# Fitting a helical minibinder to a GntR-type protein

The site on this target poses a problem of mixed chemistry. A patch of leucine, valine and phenylalanine side chains offers oily surface to bury, but acidic and basic residues lie close around it. A binder has to cover the patch while leaving those charges with either water or a suitable partner.

The target was an HTH gntR-type domain-containing protein from Alphaproteobacteria, possibly just one domain of it, and the binder was a helical miniprotein of 94 residues. All the structures and effects described here came from computation and remain unverified by experiment.

Target sequence: MMSDIEQPSRENDKGVGPVARDSLTGLVYNNLRQALMEGRFWPGHRFKIRELAAAMNVSETPIREALMQLVRGRALEMQAGKSIIVAHMTAKQYIELRTVRLFLEGLAAEHATTRISEADIDRIEVVHEELIRAEQEGRWPDAVRANWQFHRGLYDASKLPEVLAILDDIWMRNGPLLNFHYPDAPPTYPKEHQHLAVLKYLRQRRPDKVRESIQADMMEGGQNLVRLLEKSGGTRFMPQRAE

Starting binder: MRSREEYDRELREYLADLGLDPDFIDEALPPLVEAFGGDLEEVLIFVKAFAEFMRRYRRDNPDEEFVEYAERLLRELIRLFLRVRERREERRRR

Structure prediction before any mutation:
Amino acid sequence: MMSDIEQPSRENDKGVGPVARDSLTGLVYNNLRQALMEGRFWPGHRFKIRELAAAMNVSETPIREALMQLVRGRALEMQAGKSIIVAHMTAKQYIELRTVRLFLEGLAAEHATTRISEADIDRIEVVHEELIRAEQEGRWPDAVRANWQFHRGLYDASKLPEVLAILDDIWMRNGPLLNFHYPDAPPTYPKEHQHLAVLKYLRQRRPDKVRESIQADMMEGGQNLVRLLEKSGGTRFMPQRAE
Amino acid sequence: MRSREEYDRELREYLADLGLDPDFIDEALPPLVEAFGGDLEEVLIFVKAFAEFMRRYRRDNPDEEFVEYAERLLRELIRLFLRVRERREERRRR
């Protein structure tokens, strides 16, 4: 029987209330956040609100609201004339952000090591294999996305919700930068890819070694990007690719 | 479980063991606790990890500025956590 009674507070259309606008804005926000973290936009990419609204099949209002939340979070910038772009980053800002990432991603990786299931280790191993395949096949956007999915799949097991919230915020800014690795500045490692060390030490349940390997991944794998940023002075002075 | 006083003592010990200024520690702890929504166990996890990270940093960077750097980094982290928390609460109210 339908004895499950909701709050009877509404008038028209009997038993239903209005769909909350903040729920639609929240869905748009989460979609854009995911896209930023996965590197689907380059620094300097200009958002066209009408096109985004059409693509997401919503009105312009929730789009504008979500974009403004991202501007307040500094993943996006508002320019003169009210254009909204993916934020640029200087070499200095990237290096400062990397220090915060070394600490927080290291902490998350450490805590994840004793909590992550074998099934989830297998899953991120498949993600790493896709990263390598995408690189070999020149599918640069897929490579950037797979790299994020590898890291986030690990950190999800940490059970540190405040740390994860800040890491999402940080990665919305970091993700777009990774596009500059390809094709001419791919991640390089003195030995094997540090993701392989991460996977090995996860299976051995060695939290200190997993932390060290994640931190080495950032230092070694990101070296070419740091060089590009230092040479140019930041993403604002680098050629922007077409959309 | 630990009392509030026991948490405060442990938090201060971890930070003091890094050599941080007692006046700085007094200044930093309240907003750090606020940043974690009052969850003292999470604050302790964070502070322990911060202390270990800074000890490794000192070993790898044996120059003079360790205490100043540690205080600056902790202040920046607190600011970041509070900003993220504020934005989440703002979204929830809308």
């Amino acid at each position: 029987m339908m004895s499950d009674i909701e709050q009877p507070s509404r008038e028209n259309d009997k038993g239903v209330g209005p769909v909350a606008r903040d729920s639609l804005t929240g869905l748009v926000y989460n979609n854009l956040r995911q896209a930023l973290m996965e590197g689907r936009f380059w620094p300097g990419h200009r958002f066209k609100i009408r096109e985004l609204a059409a693509a997401m099949n919503v009105s312009e209002t929730p789009i504008r609201e979500a974009l403004m939340q991202l501007v307040r979070g500094r993943a996006l910038e508002m320019q003169a004339g009210k254009s909204i772009i993916v934020a640029h980053m200087t070499a200095k800002q990237y290096i400062e952000l990397r220090t915060v990432r070394l600490f927080l991603e290291g902490l998350a990786a450490e805590h994840a090591t004793t909590r992550i299931s074998e099934a989830d280790i297998d899953r991120i191993e498949v993600v790493h294999e896709e990263l390598i395949r995408a690189e070999q096949e020149g599918r640069w956007p897929d490579a950037v996305r797979a790299n994020w999915q590898f890291h986030r799949g690990l950190y999800d097991a940490s059970k540190l919700p405040e740390v994860l919230a800040i890491l999402d915020d940080i990665w919305m800014r970091n993700g777009p930068l990774l596009n500059f690795h390809y094709p001419d500045a791919p991640p390089t490692y003195p030995k094997e890819h540090q993701h392989l060390a991460v996977l090995k030490y996860l299976r051995q349940r060695r939290p200190d070694k997993v932390r060290e390997s994640i931190q080495a991944d950032m230092m070694e794998g990101g070296q070419n990007l740091v060089r590009l940023l230092e040479k140019s002075g930041g993403t604002r002075f680098m050629p922007q690719r077409a959309e | 479980m630990r009392s509030r006083e026991e948490y405060d003592r442990e938090l201060r010990e971890y930070l003091a063991d890094l050599g941080l200024d007692p006046d700085f520690i007094d200044e930093a702890l309240p907003p750090l606790v606020e940043a974690f929504g009052g969850d003292l166990e999470e604050v302790l996890i964070f502070v322990k990890a911060f202390a270990e990270f800074m000890r490794r940093y000192r070993r790898d960077n044996p120059d003079e500025e360790f205490v100043e750097y540690a205080e600056r980094l902790l202040r920046e982290l607190i600011r970041l956590f509070l900003r993220v928390r504020e934005r989440r609460e703002e979204r929830r109210r809308r």

In the starting model, binder helix 3 laid F46, A49, F50 and F53 against the target's F103. Helix 4 ran from the same patch past the target's I166 and D169 to its R72 and Y29, while F36 on helix 2 met the target's E162. Each variant was built on the running best and compared with it.

## Helix 4 and the hydrophobic patch

The first variant combined Y69→F and E90→R, toward opposite ends of helix 4, and the pair was predicted to impair binding. The binder's Y69 had only grazed the target's T99, and phenylalanine, lacking the hydroxyl, settled against it. Binder E90 had formed a salt bridge with the target's R72, which arginine could not replace. Nearby, binder V84 and R87 lost their packing against the target's D169 and G73, respectively. These losses may have outweighed the gain at T99, but the variant did not separate the two edits. Neither was kept.

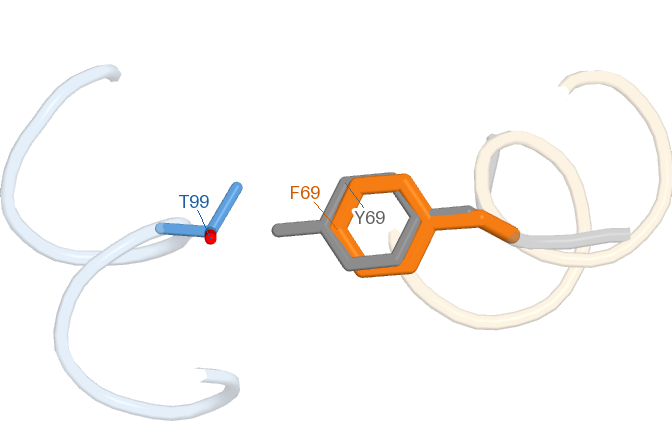
Y69→F beside the target's T99, with the old binder laid onto the new pose; in the close-ups the old side chain is gray, the new one orange and target residues blue. Only one of the repeated predictions is pictured each time, with dashes for its possible hydrogen bonds; the text counts only contacts that most of the models share.

With L77→Y, in the middle of helix 4, computed binding fell sharply. The leucine had nestled among the target's V100, F103 and L104, whereas the tyrosine variant could not be placed on the target with confidence. A rigid ring tipped with a hydroxyl probably fitted poorly where a compact, branched side chain had sat.

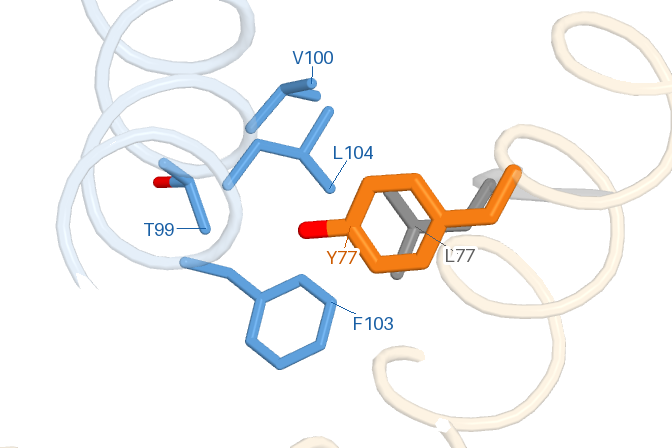
L77→Y with the target's T99, V100, F103 and L104.

L77→F, at the same position, was also expected to hurt, though less severely. Again no reliable bound arrangement emerged to replace leucine's contacts with V100, F103 and L104. Phenylalanine has no hydroxyl, so polarity alone could not account for both results. The likelier shared cause was the size and flat shape of the ring, with tyrosine's hydroxyl perhaps adding to the cost. The starting design remained the running best.

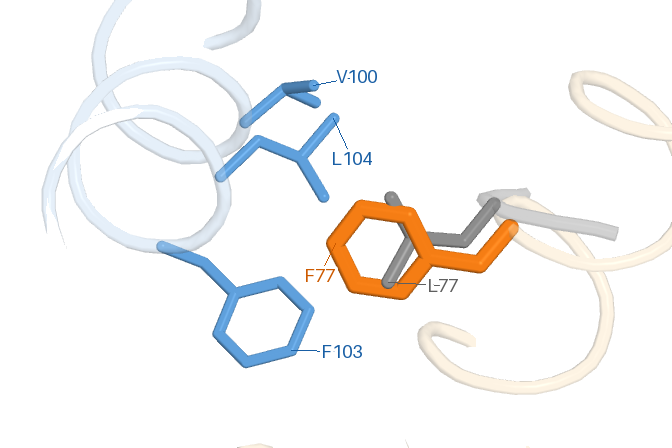
L77→F with the target's V100, F103 and L104.

## Helix 1 and the edges of the interface

L11→M, in helix 1, was predicted to be beneficial. Neither residue made lasting contact with the target, so the interface did not explain the gain. Methionine is more flexible than leucine and may have altered the binder's own packing, though that is a guess. The edit was carried forward.

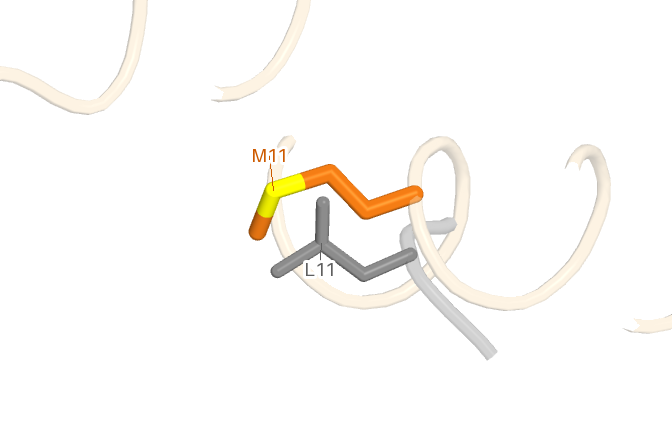
L11→M, with no target residue near enough to be drawn.

Pairing A49→S in helix 3 with R91→Y near the end of helix 4 sent computed binding down. Binder A49 had rested on the target's L107, and serine touched both L107 and F103, bringing a hydroxyl onto a nonpolar surface. Binder R91 had lain against the target's Y29 and Q69, with a hydrogen bond to Y29. Tyrosine bonded to Q69 instead and gave up Y29, while binder R88 lost touch with the target's A165. Either the poorly accommodated hydroxyl or the lost packing could have been responsible, and both edits were dropped.

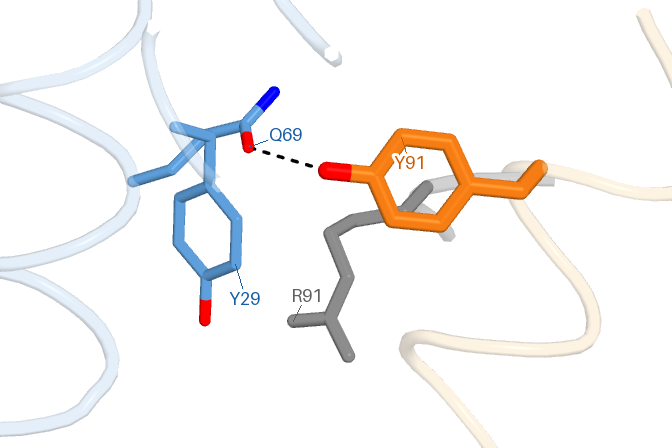
R91→Y with the target's Y29 and Q69.

A35→R in helix 2 and E42→K in helix 3 were together predicted to be deleterious. Where alanine had scarcely reached the target's E162, arginine made a salt bridge with it. However, binder E42 had packed against the target's L160 and E162 and accepted a hydrogen bond from the E162 backbone, and lysine merely brushed the like-charged K159.

Contacts shifted elsewhere too. Binder Y69 and L77 gained contact with the target's T99 and L104, while binder I45 and F81 parted from L160 and V163. The new salt bridge evidently did not offset the other changes, perhaps because exposed ion pairs compete with water. The running best still carried only L11→M.

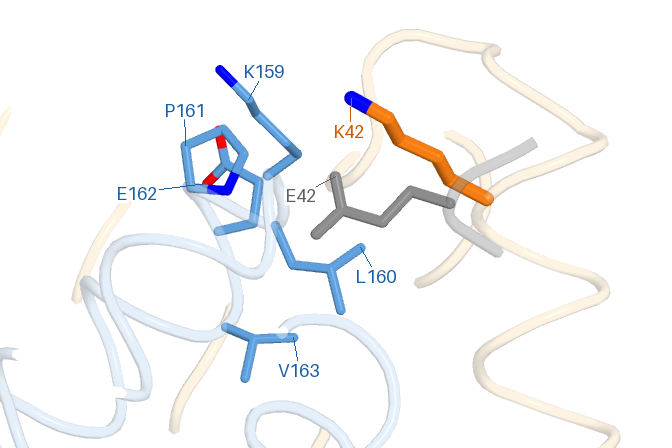
E42→K beside the target's stretch from K159 to V163.

## Where helix 4 crosses I166

V84→A, on helix 4, was predicted to improve binding. Valine had pressed against the target's I166 and D169, and alanine only skimmed them, so the gain came with less contact at this position. Alanine favors a helix more than β-branched valine does, and its smaller size may also have eased crowding beside the D169 carboxylate. The edit joined the running best.

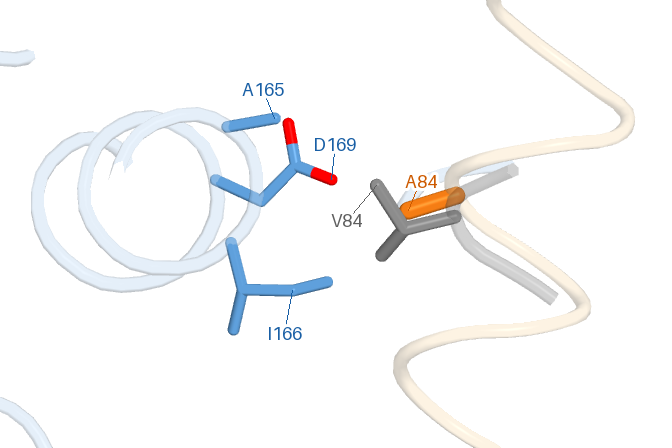
V84→A with the target's A165, I166 and D169.

Computed binding went up when E42→V in helix 3 was combined with F81→A in helix 4. Valine made no steady target contact, giving up the glutamate's packing on L160, P161 and E162 and its backbone hydrogen bond. That bond was therefore dispensable, at least in this setting. Binder F81 had spread across the target's L104, E162, V163 and I166, and alanine kept only I166.

Around them, binder L73 came to rest on the target's T99 and A84 on A165, while R83 drew near the like-charged R72. Binder I45 left L160, L77 left V100, and R85 lost its salt bridge with E162. Removing the large ring may have let helix 4 seat differently, and removing an acid near E162 may have relieved repulsion. Neither edit could take sole credit, and both were kept.

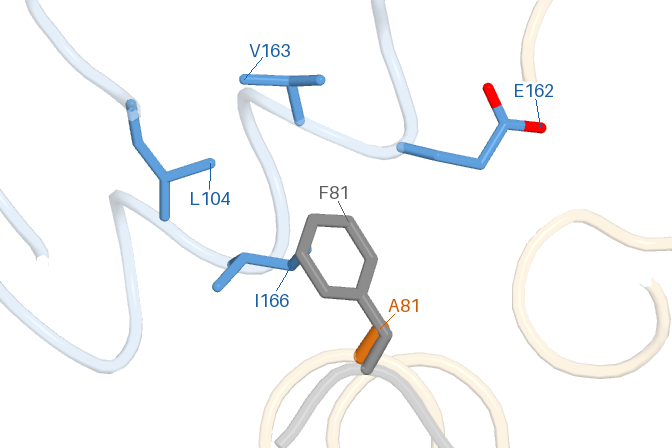
F81→A with the target's L104, E162, V163 and I166.

## The contact faces of helices 2 and 3

A variant with F53→R in helix 3 and R87→H in helix 4 was predicted to be strongly deleterious. Binder F53 had covered the target's T99, L102 and F103. Binder R87 had packed against and hydrogen-bonded to the target's Y29 while forming a salt bridge with D169. After the edits, the bound arrangement was uncertain. Arginine would bring charge onto the oily patch, and histidine is shorter and mostly uncharged, so either edit could have done the damage. Both were discarded.

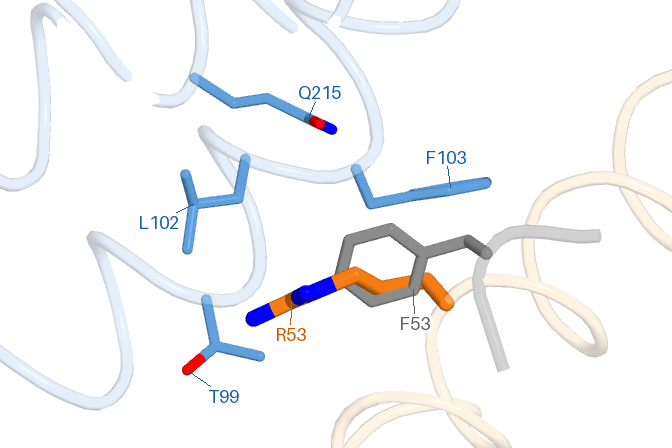
F53→R with the target's T99, L102, F103 and Q215.

F36→Y, in helix 2, was expected to hurt a great deal. Both rings packed against the target's E162, so the contacts offered no explanation. One possibility is that this position tolerated little change in shape or polarity, leaving no good place for an added hydroxyl. Phenylalanine stayed.

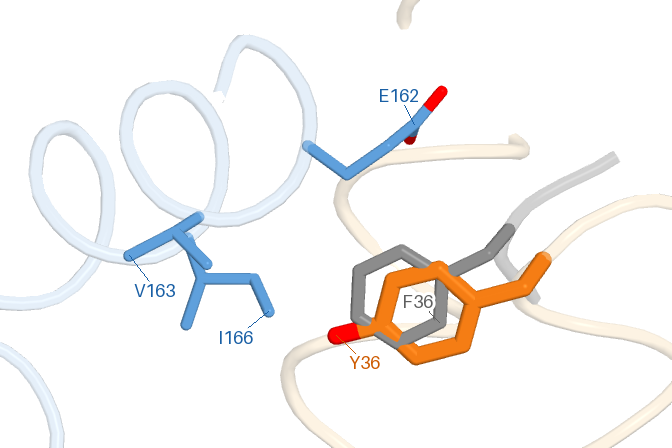
F36→Y with the target's E162, V163 and I166.

Computed binding dropped steeply with F53→I in helix 3 and E76→R in helix 4. Before the edits, binder F53 lay over the target's T99, L102 and F103, while E76 made only glancing contact with V100. Afterward, the model found no convincing placement for the binder. Isoleucine is hydrophobic but lacks a broad, flat face, so both replacements of F53 were consistent with a need for the ring. Each came with a second edit, however, and the charge reversal at 76 may have mattered here. The running best was unchanged.

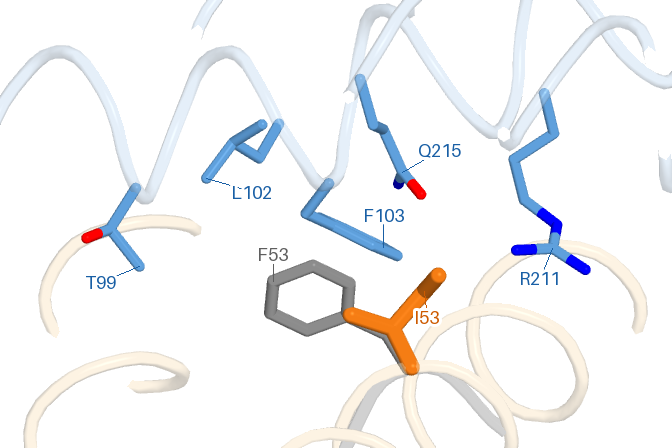
F53→I, with the variant laid onto the earlier design's pose, near the target's T99, L102, F103, R211 and Q215.

## The polar rim and the flank around E162

On its own, E90→R near the end of helix 4 was predicted to be neutral. The salt bridge to the target's R72 disappeared and arginine found no steady partner, which suggested that this peripheral ion pair contributed little. It also cast suspicion on Y69→F in the first variant, although the binder had changed since then. E90 was retained.

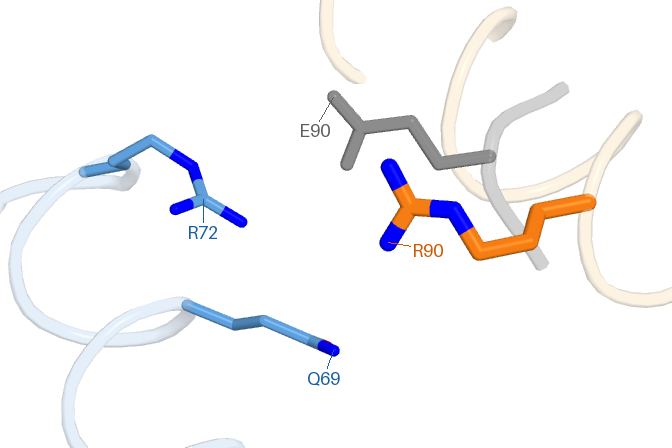
E90→R with the target's Q69 and R72.

Together, F36→M in helix 2 and A81→D in helix 4 were predicted to impair binding severely. Binder F36 had leaned on the target's E162 and A81 on I166, but the variant had no trustworthy bound position. Aspartate would put a negative charge against a hydrophobic side chain and near the acidic E162, while methionine would give up the ring's shape. The two possible costs could not be separated, and neither edit was kept.

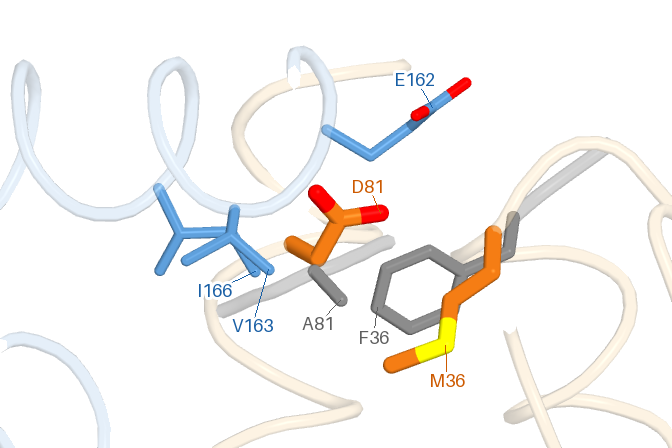
F36→M and A81→D, with the variant laid onto the earlier design's pose, near the target's E162, V163 and I166.

R94→Q, in the binder's C-terminal tail, left computed binding about where it was. Glutamine lay against the target's D22 as arginine had, suggesting that this contact did not depend on charge. Binder R91 gained a hydrogen bond to the target's N30, and R83 moved away from R72, with no clear net benefit. The edit was not adopted.

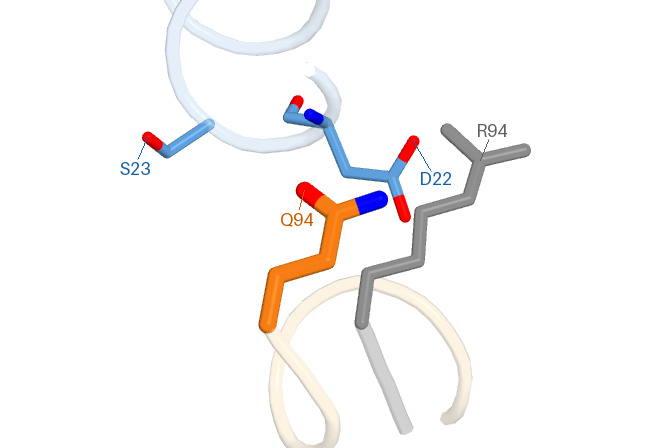
R94→Q, with the old binder laid onto the new pose, beside the target's D22 and S23.

R75→K, on helix 4, was expected neither to help nor to hurt. The swap preserved the positive charge at a position where neither side chain steadily touched the target. Binder R83 picked up a hydrogen bond to the backbone of the target's Q69, to little apparent effect, and R75 stayed.

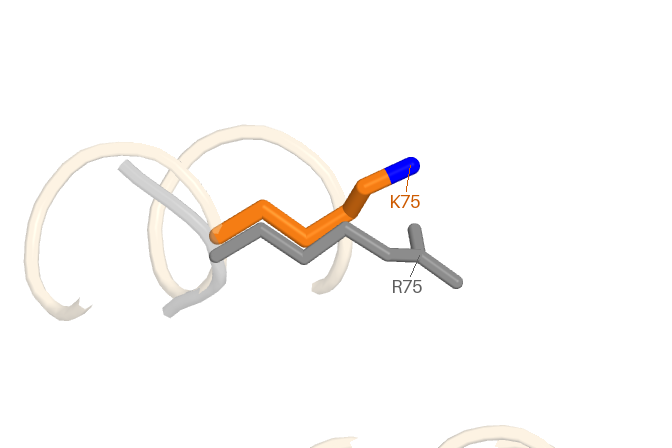
R75→K, with no target residue within drawing range.

## What the target wants from a binder

The best design overall carried L11→M, E42→V, F81→A and V84→A. Its predicted binding was far better than that of the start, and its interface was modelled with confidence.

Final binder: MRSREEYDREMREYLADLGLDPDFIDEALPPLVEAFGGDLEVVLIFVKAFAEFMRRYRRDNPDEEFVEYAERLLRELIRLALRARERREERRRR

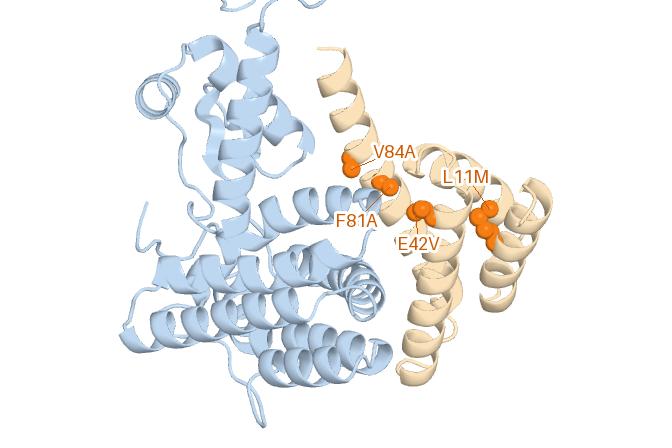
The final complex, with the target pale blue, the binder pale orange and the side chains that differ from the start as orange spheres.

The predictions favored hydrophobic cover over the target's F103 and its neighbors, supplied by binder F46, A49, F50, F53, L73, L77 and L80. Leucine was preferred to an aromatic ring at binder position 77, and phenylalanine to tyrosine at 36. Where helix 4 crossed the target's A165 and I166, small nonpolar side chains were favored: alanine at 84 and, alongside valine at 42, alanine at 81. Methionine at 11 was predicted to help from outside the interface.

At the rim, binder R87 linked the target's Y29 and D169, though its contribution was never isolated, while positions 75, 90 and 94 tolerated the replacements tried. On the weaker evidence of paired edits, the predictions favored keeping F53 and R87, and avoiding polar or charged side chains at 49, 53 and 81, where the binder met the target's nonpolar surface.